Engineer: The target is caspase 1 from Latimeria, possibly a single domain of it: MLDFLMDQEVLNEGEYEELKEASSSKREKALQFVDTVRKKGPKASEKFVQSILKEDPNLAQELGLDS

The starting binder is a nanobody: QVQLVESGGGLVQPGGSLRLSCAASGSSSIVLNSGWYRQAPGKQRELVAHIILGHVIRYADSVKGRFTISRDNAKNTVYLQMNSLKPEDTAVYYCNERTSNSDPSSPDYGKVYNSWGQGTQVTVSS

The predicted pose of the binder on its target:
């Protein structure tokens, strides 16, 4: 997920390193991504939603990011 | 956790309009998803519309072009503008929010809350 978000320019290098280091649980890490991504606007949010749906549909459902 | 209260339902003729409101109260750091669902008698609850991460809006095919969802963050209120109403839109409409606390120092960090309102009846009949 982190690498995909970097590849799609959702995250800059500083944000990538901060998120890589910050959280011990998958849910907590995803919630930190949400906080970063929603501040970046609708394109970033759409890319994140598609990424999590593809990579972890159960987590997407837990977070209410599925449609 | 948030508490959700719906309002704006009622009886309306086909072709008419209603605007539903869902006021949220309580503490919340991040709104992950705000939306409206409906349940007609004898049917399963279905998605009508939602806003994901404040930006990604999706509608059920049956309401596209007729319904508009929006959220006023200052009032913590989500709206559903329903135009060109049809008898098949008759249902109890429920609002739903998924929320979280993004503060790592918070005792509920990492929890996702799934809150539902009590529902508001919309009846479309001539």
């Amino acid at each position: 997920m982190l690498d995909f978000l970097m590849d799609q320019e959702v995250l800059n290098e500083g944000e990538y390193e901060e998120l890589k280091e910050a959280s011990s649980s998958k849910r907590e890490k995803a919630l930190q991504f949400v906080d970063t991504v929603r501040k970046k606007g609708p394109k970033a949010s759409e890319k994140f939603v598609q990424s999590i749906l593809k990579e972890d549909p159960n987590l997407a459902q837990e977070l209410g990011l599925d449609s | 956790q948030v508490q959700l209260v719906e309002s704006g339902g009622g009886l309306v003729q086909p072709g008419g309009s209603l605007r539903l409101s869902c006021a949220a109260s309580g503490s919340s750091s991040i709104v992950l998803n705000s939306g409206w669902y409906r349940q007609a008698p004898g049917k399963q609850r279905e998605l009508v519309a939602h806003i994901i991460l404040g930006h990604v809006i999706r509608y059920a095919d049956s309401v596209k072009g007729r319904f508009t969802i929006s959220r006023d963050n200052a009032k913590n209120t989500v709206y559903l503008q329903m135009n060109s109403l049809k008898p098949e839109d008759t249902a109890v409409y429920y609002c739903n929010e998924r929320t979280s606390n993004s503060d790592p120092s918070s005792p509920d960090y990492g929890k996702v809350y799934n809150s539902w309102g009590q529902g508001t009846q919309v009846t479309v009949s001539s």

How does it sit?

Analyst: These structures are modeled, so every effect on binding is a prediction, not a measurement. With each chain numbered sequentially, CDR1 lies across the target's helical residues L31, V34, D35 and R38 and reaches L63 and G64. CDR2 covers the stretch from G41 to F48, with binder L53 against target V34, S45, F48 and L65. CDR3 touches R27 to Q32 on one side and Q61 and G64 on the other.

Engineer: What does R58P do in the binder's CDR2?

Analyst: R58 rests against target S67. The variant is a poorer predicted binder, with no reliable pose. Proline lacks a backbone NH and restricts the chain, so it may distort the strand supporting CDR2.

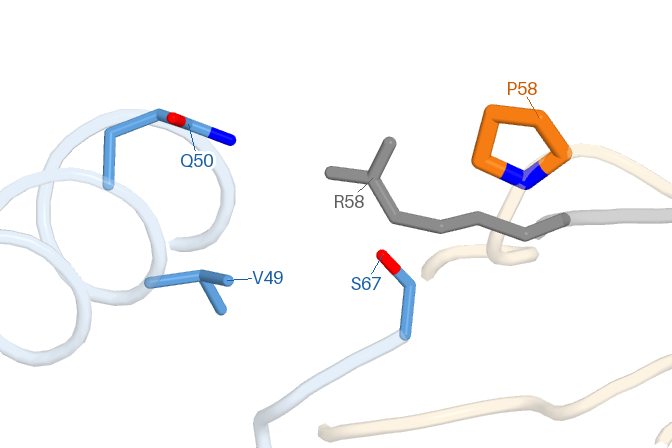
R58P laid onto the earlier design's pose near V49, Q50 and S67, with the old side chain gray, the new one orange and target residues blue. Throughout, dashed lines are the polar contacts of just the one model drawn; the text follows the consensus of the predictions, so the two can differ.

Engineer: And R98G, in CDR3?

Analyst: R98 hydrogen-bonds to the target's Q61 backbone and lies against G64. Glycine gives a poorer predicted binder whose placement is uncertain. It probably leaves nothing to reach those exposed backbone groups.

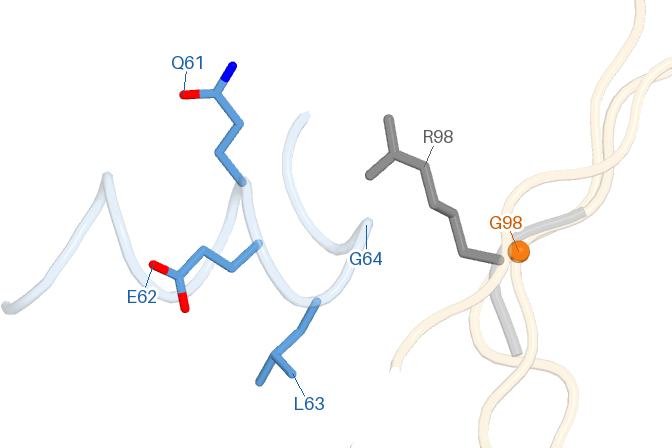
R98G with target Q61, E62, L63 and G64.

Engineer: What about I30L, in CDR1?

Analyst: I30 contacts target D35 and R38. The variant is an equally good predicted binder, more or less, and is not kept. Leucine touches V34 and R38, apparently trading one contact for another.

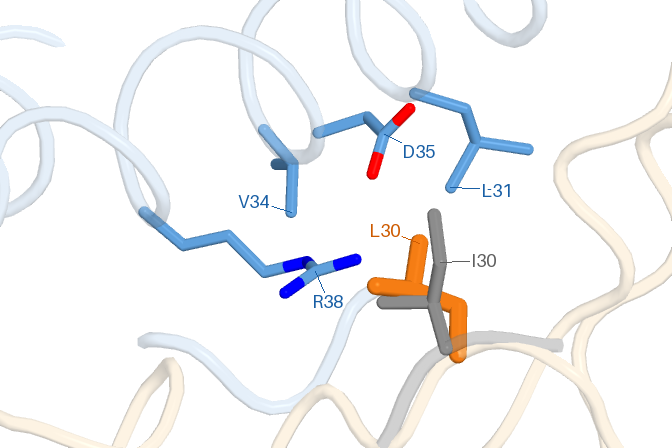
I30L with target L31, V34, D35 and R38.

Engineer: How does N33S fare?

Analyst: N33, in CDR1, sits against target G64 and hydrogen-bonds to its backbone. With serine, the nanobody is a poorer predicted binder and has no dependable pose. The shorter side chain may not reach that loop.

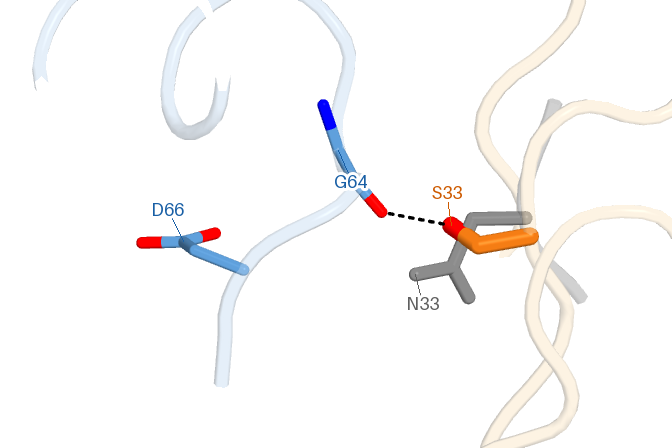
N33S with target G64 and D66.

Engineer: Suppose L32W and R98E come together.

Analyst: Binder L32 nestles among target L31, V34 and L63, while R98 holds the Q61 backbone. This is a poorer predicted binder, with no clear placement. Tryptophan could crowd the hydrophobic patch, and glutamate cannot donate arginine's hydrogen bonds, but their effects cannot be separated.

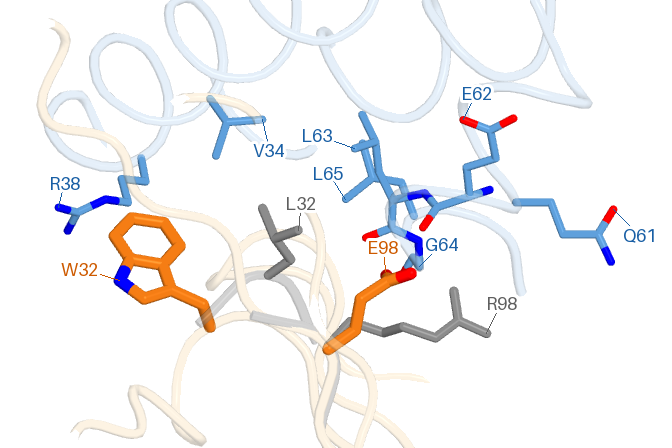
L32W and R98E laid onto the earlier design's pose near target V34, R38 and Q61 through L65.

Engineer: What happens with G110F?

Analyst: G110, in CDR3, hydrogen-bonds through its backbone to target R27. The result is a comparable predicted binder, so the parent sequence stays. F110 keeps that bond and touches E28, L31 and Q32, and binder V112 gains L31. However, binder S100 loses L31, and Y109 loses its packing on E28 and its bond to Q32. The ring seems to replace its neighbors' contacts.

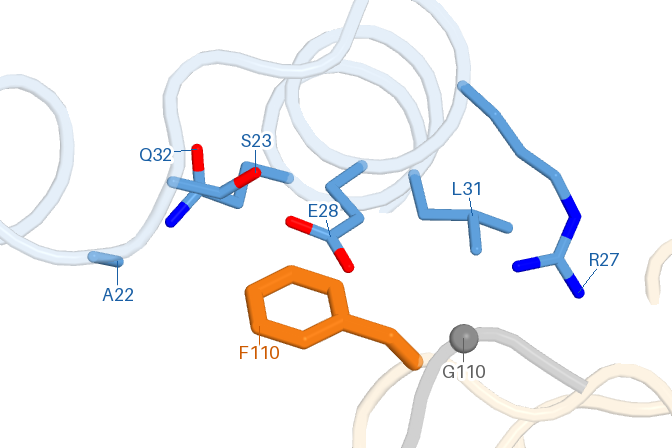
G110F with target R27, E28, L31 and Q32.

Engineer: What about N33W with H50N?

Analyst: N33 bonds to the target's G64 backbone, and H50, in CDR2, leans on S67. The pair makes a better predicted binder and becomes the parent sequence. W33 lies against G64 and L65, while N50 only grazes S67. Binder R98 gains bonds to the G64 and D66 backbone, and V112 reaches L63, although L32 leaves V34 and L63, and I52 leaves L65. A broad ring may cover this loop well, with the smaller N50 making room, but neither mutation can be credited alone.

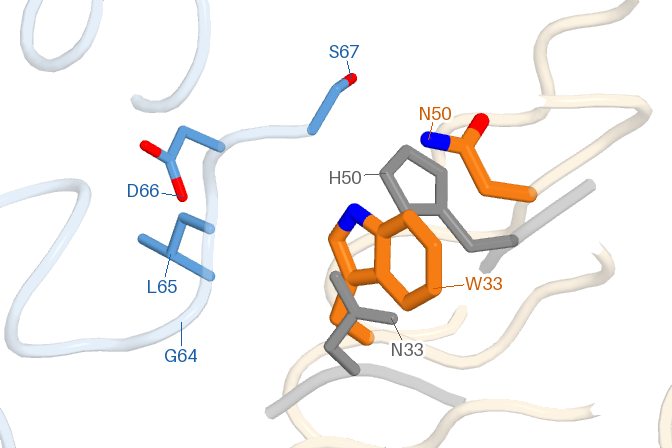
N33W and H50N with target G64, L65, D66 and S67.

Engineer: What does I30L do in this background?

Analyst: I30 still touches target D35 and R38. This time leucine yields a better predicted binder and is carried forward. It keeps both contacts, and binder L53 gains packing against V34 and R38. Leucine's different branching may help CDR2 settle in the rearranged interface. A neutral mutation can be worth revisiting once its surroundings change.

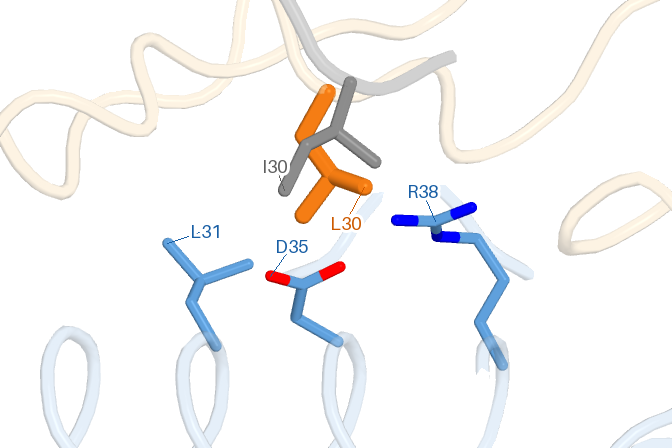
I30L with target L31, D35 and R38.

Engineer: And S102T, in CDR3?

Analyst: S102 has no consistent contact with the target. The variant is a better predicted binder, and it becomes the parent sequence. T102 makes a backbone hydrogen bond to target Q32 and packs against Q32 and D35. Its added methyl group plausibly supplies surface and steadies the loop against the helix.

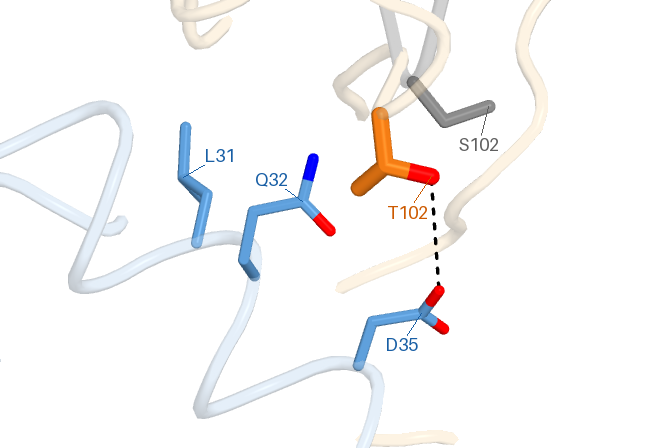
S102T with target L31, Q32 and D35.

Engineer: How do L32F and R98T work together?

Analyst: Binder L32 now contacts target L31 and L65, and R98 bonds to the G64 and D66 backbone. The variant is a far poorer predicted binder, lacking a credible pose. Threonine is probably too short for those bonds, and phenylalanine may be too bulky. Either could be responsible.

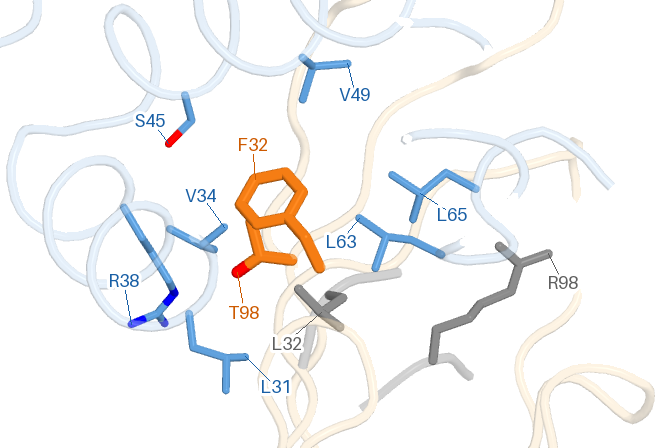
L32F and R98T with target L31, V34, R38, L63 and L65.

Engineer: What about H55W with R98Y?

Analyst: H55, in CDR2, bonds to the target's R38 backbone and fits against R38, G41, P42 and S45. R98 holds the G64 and D66 backbone. Again the outcome is a far poorer predicted binder, with its position unresolved. Tyrosine cannot reproduce arginine's array of donors, and tryptophan may overfill the histidine site, though neither is isolated here.

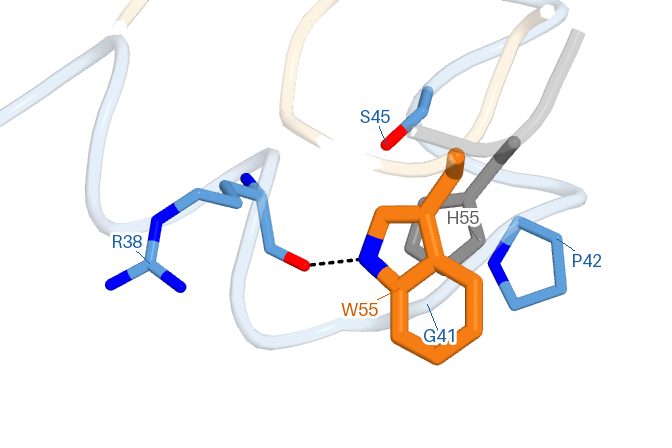
H55W with target R38, G41, P42 and S45.

Engineer: What does V112I change?

Analyst: V112, in CDR3, touches target L31 and L63. Isoleucine makes a poorer predicted binder. It keeps both and adds R27. Elsewhere, binder W33 bonds to the D66 backbone, I52 reaches L65 and Y109 bonds to Q32, while T102 stops packing on Q32. The extra bulk may shift CDR3, but the contacts do not clearly explain the decline.

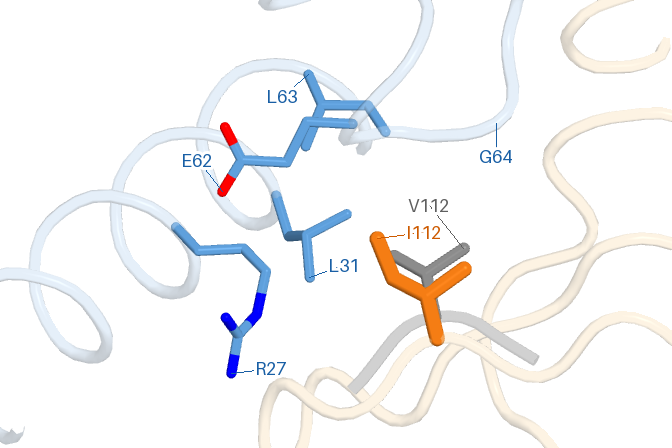
V112I with target R27, L31, E62, L63 and G64.

Engineer: And T102L?

Analyst: T102 has its backbone bond to target Q32 and rests on Q32 and D35. The variant is a similar predicted binder, and threonine stays. L102 contacts L31 and D35 instead, so hydrophobic packing may compensate for the missing bond.

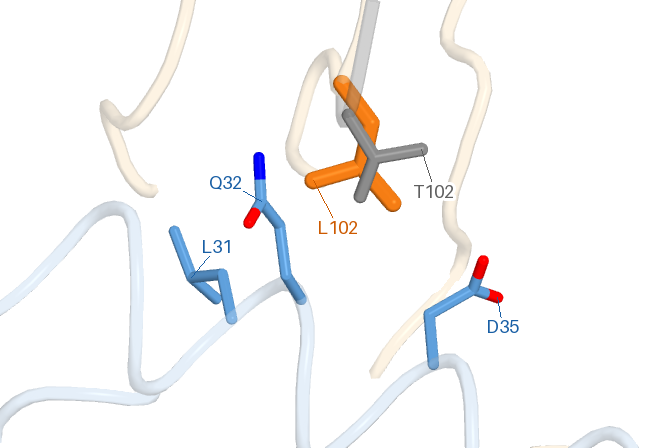
T102L with target L31, Q32 and D35.

Engineer: How about I52V, in CDR2?

Analyst: I52 sits against target V49. Valine produces a far poorer predicted binder. It still touches V49, but binder L53 loses R38, V56 loses V49 and T102 no longer packs on Q32. The missing carbon may have supported the neighboring residues, which would let a small deletion loosen a wide area.

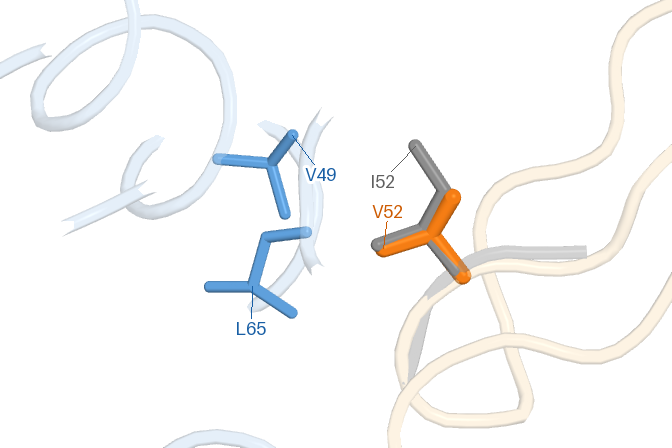
I52V with target V49 and L65.

Engineer: What does H55Y do?

Analyst: H55 bonds to the target's R38 backbone, beside G41, P42 and S45. The variant is a poorer predicted binder. Y55 keeps G41, P42 and S45 but loses R38, and binder T102 lets go of Q32. New contacts from W33 to D66, I52 to L65 and Y109 to Q32 evidently do not compensate. Histidine's compact ring probably places a donor where larger rings cannot.

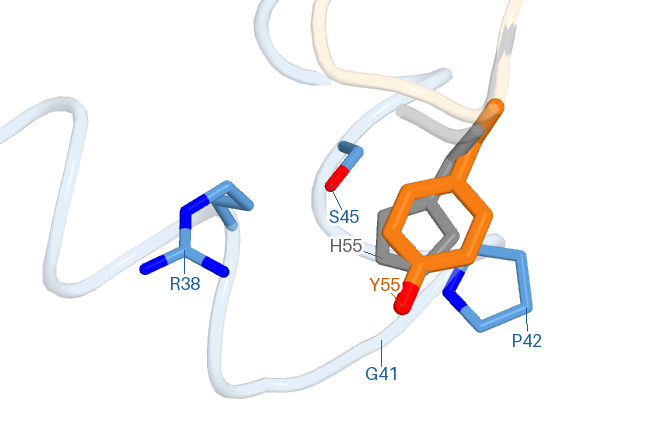
H55Y with target R38, G41, P42 and S45.

Engineer: What about L32V with S100D?

Analyst: Binder L32 touches target L31 and L65, and S100, in CDR3, also touches L31. Together they give a far poorer predicted binder with no settled pose. Valine may leave a gap, and aspartate puts charge against a hydrophobic side chain. The share of each is unknown.

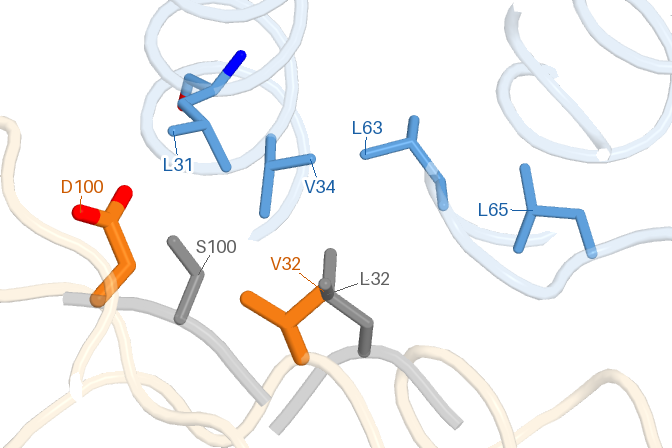
L32V and S100D with target L31, V34, L63 and L65.

Engineer: And S100K?

Analyst: S100 lies against target L31. Lysine makes a far poorer predicted binder, and no trustworthy placement emerges. This spot probably has little room and tolerates charge badly, which would also fit the aspartate variant.

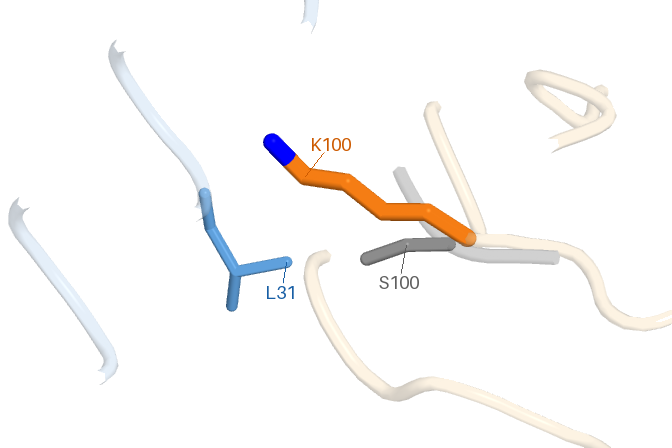
S100K with target L31.

Engineer: Which design comes out best?

Analyst: The one carrying I30L, N33W, H50N and S102T. It is a far better predicted binder than the start, with a confidently modeled interface. Its sequence is: QVQLVESGGGLVQPGGSLRLSCAASGSSSLVLWSGWYRQAPGKQRELVANIILGHVIRYADSVKGRFTISRDNAKNTVYLQMNSLKPEDTAVYYCNERTSNTDPSSPDYGKVYNSWGQGTQVTVSS

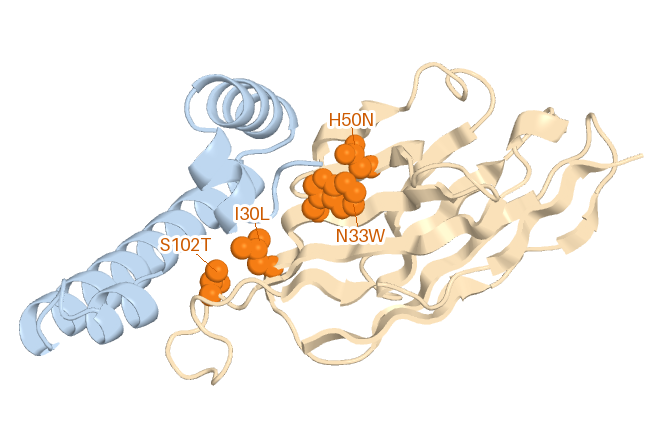
The whole final complex, with the target pale blue, the binder pale orange and side chains that differ from the start as orange spheres.

Engineer: So what does this target want from a binder?

Analyst: The predictions favor closely fitted aliphatic side chains over the target's L31, V34, F48, V49, L63 and L65. Binder L32, I52, L53 and V112 supply them, with L53 spanning the center, though L53 itself is never varied. Size matters in both directions, since shrinking I52 and enlarging V112 each lower predicted binding.

Around that patch, they favor hydrogen bonds to the target's backbone: binder H55 to R38, R98 to G64 and D66, and framework Y37 to S67. Tryptophan at binder position 33, paired with asparagine at 50, suits the loop around target L65. Along the helix bearing Q32, D35 and R38, they favor leucine at binder position 30 once that pair is present, threonine or leucine at 102, and a small, uncharged residue at 100.

They argue against replacing binder R98, putting larger rings at 55, proline at 58, serine at 33 or charge at 100. Changes to L32 also look risky, although they appear only alongside other mutations. Extra contacts alone do not ensure a better predicted binder, so judge each mutation by what its neighbors gain and lose too.